The surface we are looking at belongs to a cupin type-2 domain-containing protein. The binder covered a patch of its strands and loops, where glutamates and arginines lay among small nonpolar side chains, a histidine and stretches of accessible backbone.

Here is the target: MTVPRKINLVQAATDTIKAVWQPHIAGDINDSQVKIAKFGEVFDWHAHANEDEGFLVLQGRIAIDFRDGVVELGEGEFLVVPKSVEHRPRALTHEPIVLMVEPSTTINTGTATSSTRTVTELNRL

And here is the starting design, a minibinder of 64 residues: MTEEEEFLRAKRRYEELLRRLDDLTPEERAEFRELFKKLAPYRDREYRRERRRRRGGRHGRRNQ

Nothing here was measured: every structure was predicted, and every effect came from comparing computed interfaces. In each round, a script made one substitution in the best design so far, which I'll call the reference.

At the outset, the binder's second helix ran from the target's Glu41 and Val42, past the stretch from Ala91 to His94, to Gly60 and Glu75. The binder loop just before that helix reached the target's Trp45 and Arg88.

## Round 1: Asp22→Pro

Asp22, in the binder's loop, had a hydrogen bond to the target's Trp45 and a salt bridge with its Arg88. With proline there, the design ranked about the same, and the reference stayed.

Pro22 made no consistent contact, and several contacts elsewhere went too. However, the binder's Leu18 now engaged target Arg88, and its Tyr14 hydrogen-bonded to target Arg90. Those gains may have offset the losses.

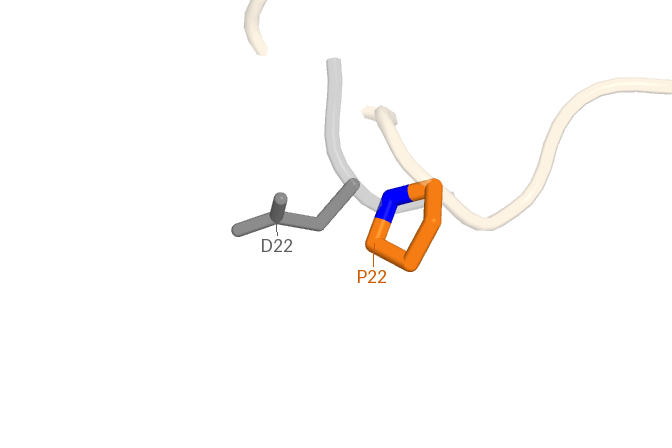
Asp22→Pro, with the old binder laid onto the new pose, the old side chain gray and the new one orange; target residues are blue in close-ups, but none is near enough to be drawn here. Here and below, any dashes link polar atoms that lie close in one sampled model; the discussion ignores those that don't recur across predictions.

## Round 2: Arg33→Met

On the second helix, Arg33 rested against the target's Glu41. Methionine in its place was predicted to impair binding and was not kept.

The model could not place this binder with confidence, so I have no new contacts to describe. Methionine is long and flexible but uncharged, which suggests that a positive charge near the glutamate had been useful.

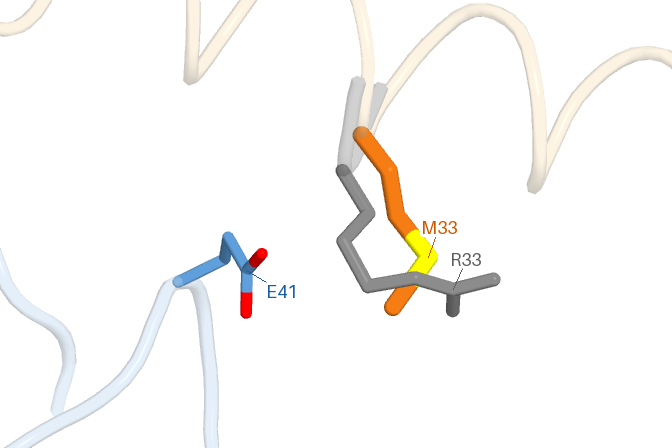
Arg33→Met on the binder, beside target Glu41.

## Round 3: Arg33→Trp

The same arginine, lying against target Glu41, next became tryptophan. This design ranked far lower than the reference.

Again there was no reliable pose. Both replacements removed the charge, and the bulky, rigid indole may have been harder to accommodate as well. Arg33 stayed.

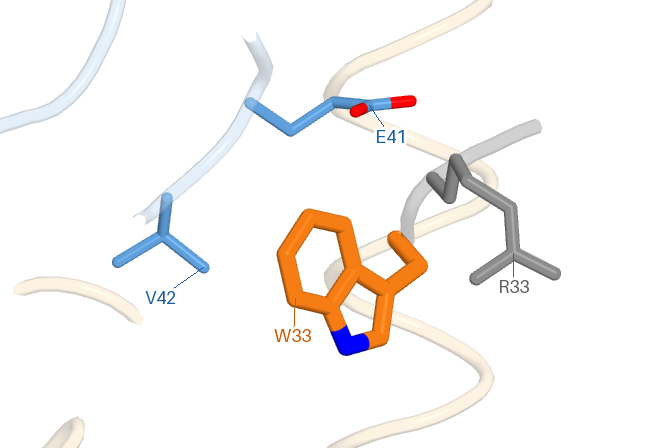
Arg33→Trp, with target Glu41 and Val42.

## Round 4: Tyr47→Gln

Further along the helix, Tyr47 lay against the target's Gly60, Arg61, Glu75 and Thr93, and hydrogen-bonded to the backbone of Glu75. With glutamine, the design was less likely to bind, by the model, and was set aside.

Its placement on the target was uncertain. Glutamine can make hydrogen bonds, but it probably could not stand in for the broad face of an aromatic ring.

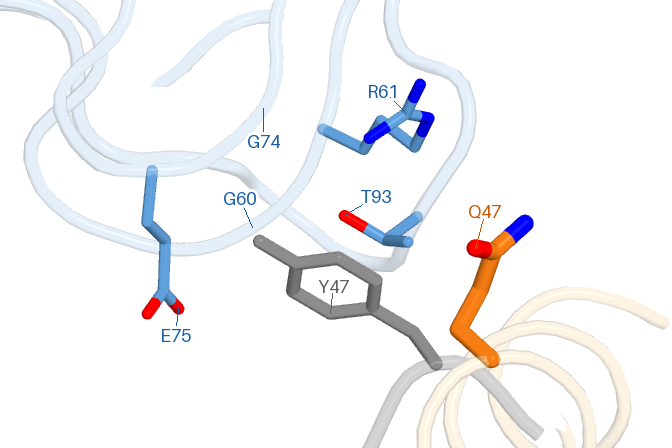
Tyr47→Gln, with target Gly60, Arg61, Gly74, Glu75 and Thr93.

## Round 5: Arg43→Lys

The binder's Arg43 had a hydrogen bond to the backbone of target Leu92. Changing it to lysine left predicted binding essentially unchanged, so the reference kept its arginine.

Lys43 only grazed the target's Leu92 and Thr93. That hydrogen bond was apparently dispensable, at least with another long, positively charged side chain in place.

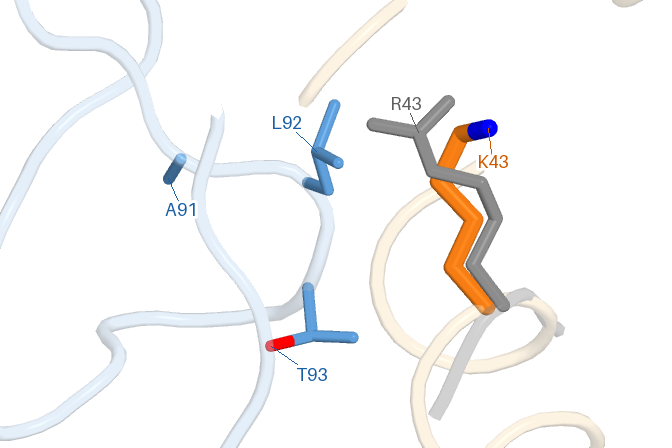
Arg43→Lys, near target Ala91, Leu92 and Thr93.

## Round 6: Asp44→Thr

Next door, Asp44 leaned on the target's His94 and hydrogen-bonded to its backbone. Threonine was predicted to improve binding, and this design became the reference.

Thr44 kept the backbone hydrogen bond and added no contact, so the contacts alone don't explain the gain. One possibility is that a neutral side chain cost less to draw out of water than a carboxylate did.

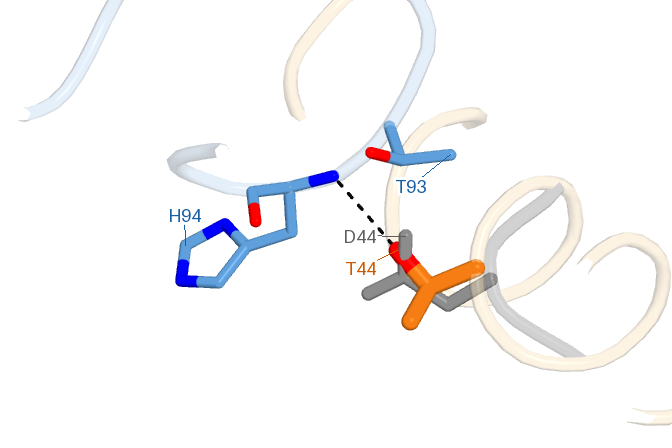
Asp44→Thr, beside target Thr93 and His94.

## Round 7: Arg43→His

In the new reference, which carried Thr44, Arg43 rested against target Leu92. Substituting histidine was computed to be unfavorable, and the arginine remained.

Yet His43 hydrogen-bonded to the backbone of Leu92, while the binder's Thr44 and Tyr47 picked up contacts with target Thr93 and Gly74, respectively. Notice that added contacts did not ensure a higher rank. Losing arginine's reach or charge may have mattered more.

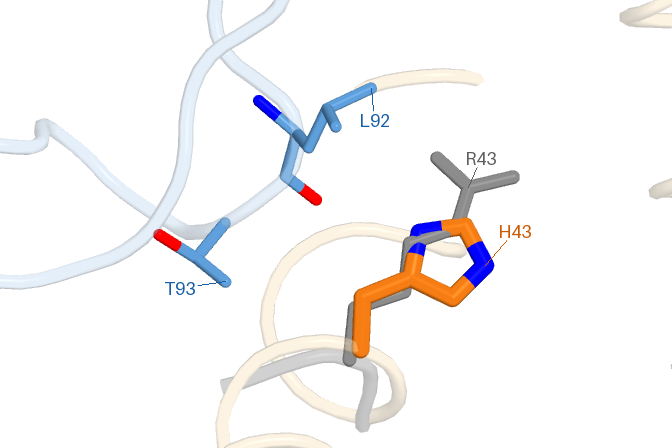
Arg43→His, with target Leu92 and Thr93.

## Round 8: Phe36→Gln

Phe36, on the second helix, pressed against the target's Glu41 and Ala91. Glutamine here was predicted to impair binding severely and was dropped.

The model found no convincing way to seat the binder. The phenyl ring had probably covered the alanine's methyl group and the nonpolar stem of the glutamate, a job for which a polar amide is poorly suited.

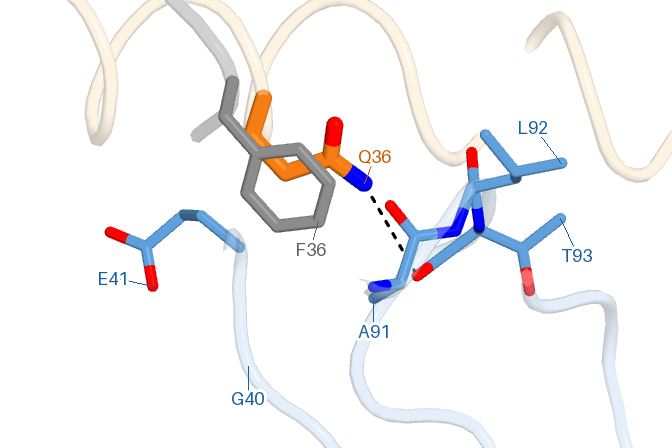
Phe36→Gln, with target Gly40, Glu41, Ala91, Leu92 and Thr93.

## Round 9: Leu21→Asp

Back in the binder's loop, Leu21 touched the target's Arg88. The aspartate version ranked lower, leaving the reference as it was.

Asp21 formed no salt bridge with Arg88, and instead its backbone hydrogen-bonded to target Arg67. Its neighbour Asp22 lost the links it had in the reference to the target's Trp45, Arg67 and Arg88. New contacts from the binder's Tyr14, Leu18 and Asp23 evidently did not compensate. Three aspartates in a row may have pushed the loop into a less useful arrangement.

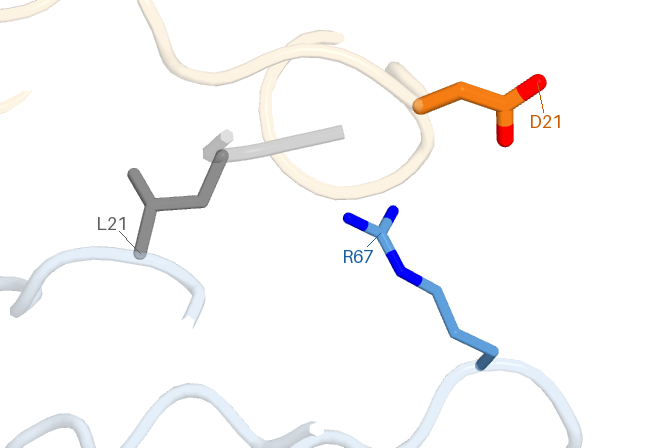
Leu21→Asp, with the old binder laid onto the new pose and target Arg67 drawn.

## Round 10: Arg43→Ile

The binder's Arg43, still against target Leu92, was now exchanged for isoleucine. By the model, this design was less likely to bind, and it was not carried forward.

Ile43 hardly reached the target's Leu92 and Thr93. Binder Tyr47 gained a hydrogen bond to the backbone of target Gly60, while binder Asp22 lost its salt bridge with target Arg67. Taken with lysine and histidine, this suggests that position 43 preferred a long, positive side chain.

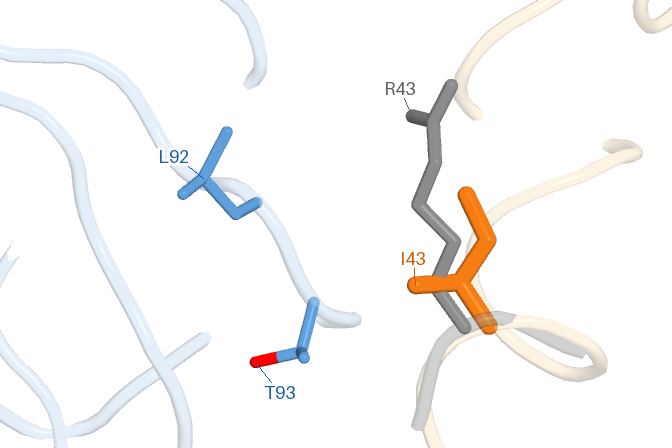
Arg43→Ile, near target Leu92 and Thr93.

## Round 11: Phe36→Asp

Here aspartate replaced the binder ring that covered the target's Glu41 and Ala91. The substitution was computed to be strongly unfavorable, so Phe36 stayed.

As with glutamine, no trustworthy pose emerged. Loss of the nonpolar ring was the likely common cause, and aspartate may also have been repelled by Glu41.

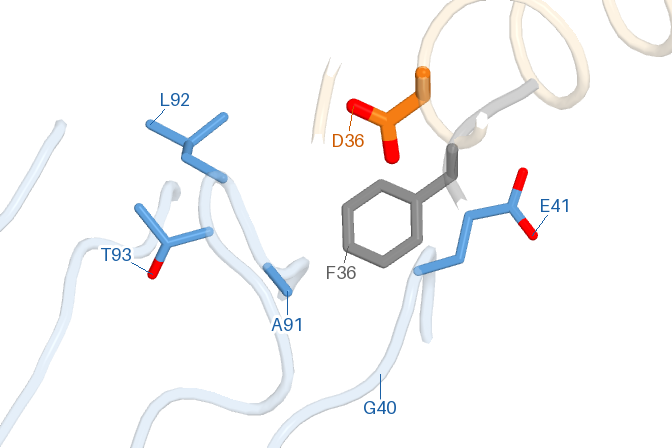
Phe36→Asp, with target Gly40, Glu41, Ala91, Leu92 and Thr93.

## Round 12: Tyr47→Ala

The binder's Tyr47 still spanned the target's Gly60, Arg61, Glu75 and Thr93, with its hydrogen bond to the Glu75 backbone. When it was cut back to alanine, the design ranked far lower and was discarded.

Ala47 held no lasting contact with the target. A methyl group presumably could not bridge the gap that the ring and its hydroxyl had filled.

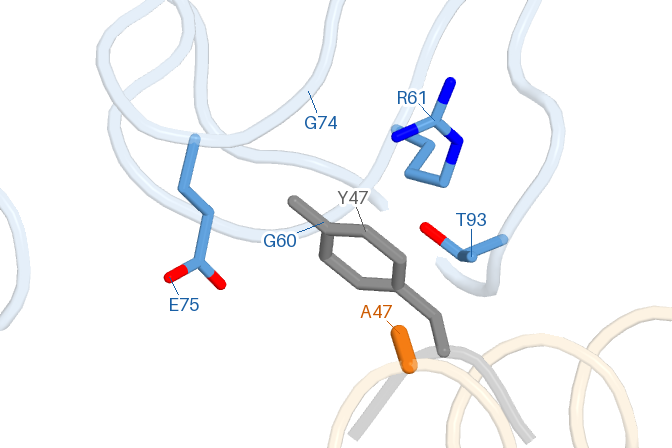
Tyr47→Ala, with target Gly60, Arg61, Gly74, Glu75 and Thr93.

## Round 13: Tyr47→Ser

Serine then took the place of that same tyrosine, on the target patch around Gly60 and Glu75. It was predicted to impair binding, and the reference was unchanged.

The binder shifted, and Ser47 merely brushed target Arg61. A hydroxyl so close to the helix was apparently no substitute for one at the end of a ring. All three replacements pointed to a need for tyrosine's size and flat shape.

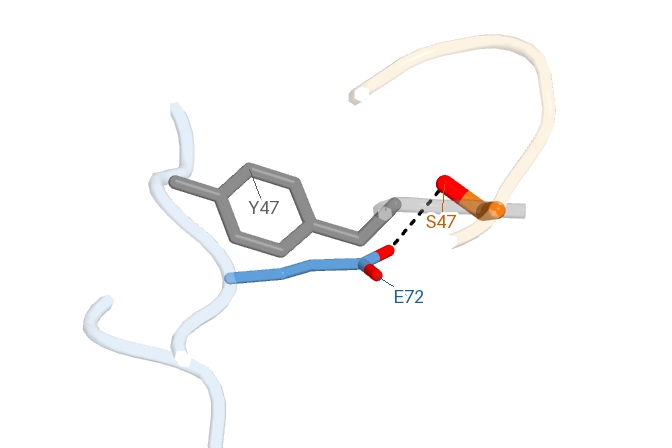
Tyr47→Ser, with the old binder laid onto the new pose and target Glu72 drawn.

## Round 14: Leu21→Phe

Leu21, the loop residue against target Arg88, became a larger hydrophobic residue, phenylalanine. This was computed to be unfavorable, and leucine was retained.

Phe21 settled on target Val42. The binder's Tyr14 and Ala40 gained contacts, but its Asp22 let go of target Trp45 and Arg88, and its Tyr47 lost touch with target Thr93. Both substitutions at position 21 rearranged the loop's contacts, so leucine may simply have fitted there more comfortably.

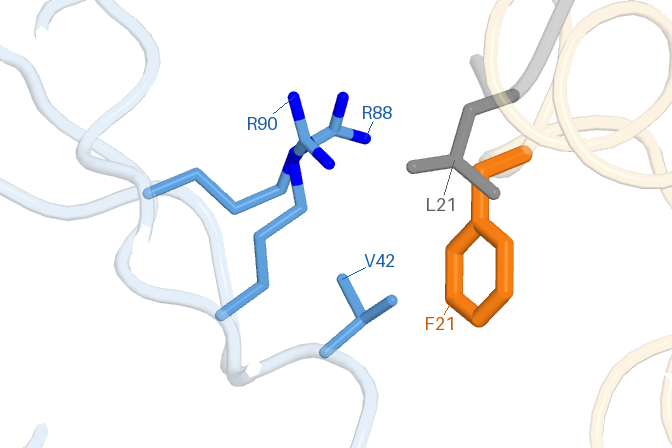
Leu21→Phe, with target Val42, Arg88 and Arg90.

## Round 15: Phe32→Lys

Phe32, on the second helix, lay across the target's Glu41 and Val42. With lysine there, the design ranked lower and was not adopted.

Lys32 did form a salt bridge with Glu41, but the binder moved. Its Tyr14 and Leu18 came onto target Glu41 and Val42, while its Leu21 and Asp22 lost contacts. A charge pair, competing with water, probably did not repay the loss of aromatic packing.

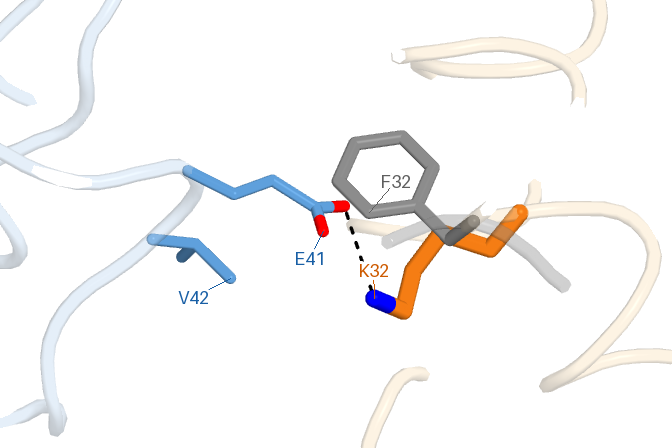
Phe32→Lys, beside target Glu41 and Val42.

## Round 16: Ala40→Val

Ala40, one helical turn from Thr44, touched the target's His94. With valine, the design was more likely to bind, by the model, and it became the reference.

Val40 reached both Thr93 and His94 on the target, plausibly filling space that alanine had left open. Elsewhere, binder Arg29 formed a salt bridge with target Glu41, binder Leu18 met target Arg88, and binder Leu21 moved from Arg88 to target Val42. The binder's Asp22 lost its links to target Trp45 and Arg67. With so much adjusting, the gain may not have been purely local.

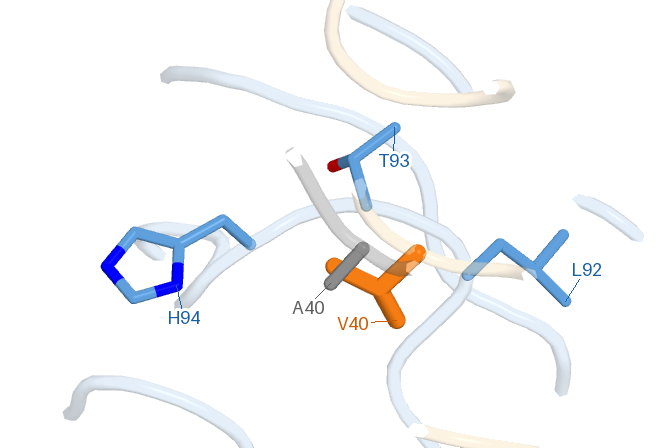
Ala40→Val, with target Leu92, Thr93 and His94.

## What this target wants

The best design overall carried Asp44→Thr and Ala40→Val. It ranked far higher than the start, and the model was confident in its interface.

Here is its sequence: MTEEEEFLRAKRRYEELLRRLDDLTPEERAEFRELFKKLVPYRTREYRRERRRRRGGRHGRRNQ

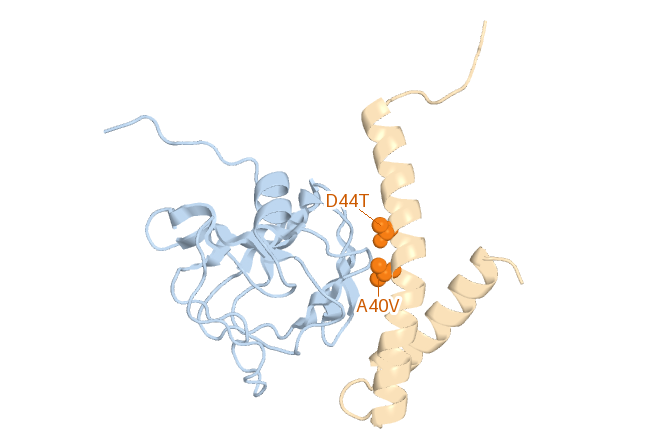
The whole final complex, with the target pale blue, the binder pale orange, and the side chains from Ala40→Val and Asp44→Thr as orange spheres.

So what should you take away? The predictions favored a helix that laid aromatic rings on this surface: Phe32 against target Glu41, Phe36 against target Glu41 and Ala91, and Tyr47 against target Gln59, Gly60 and Thr93. In the final design, that tyrosine also hydrogen-bonded to the target's Glu75 and the backbone of its Gly60. Between the rings, the model preferred compact, branched side chains facing the target's His94 loop, with valine at binder position 40 for packing and neutral threonine at 44 for a hydrogen bond to the backbone.

Positive side chains surrounded this core. The predictions favored arginine at binder position 33, and arginine or lysine at 43. The binder's Arg29 paired with target Glu41, and its Arg51 and Arg54 with target Glu75, though these three arginines were never varied. In the binder's loop, leucine was preferred at 21, whereas the contacts of Asp22 appeared replaceable.

What the predictions argued against was trading those rings for small or polar residues, even to gain a salt bridge, giving up the long positive side chains at 33 and 43, or putting an acid or a bulky ring at 21.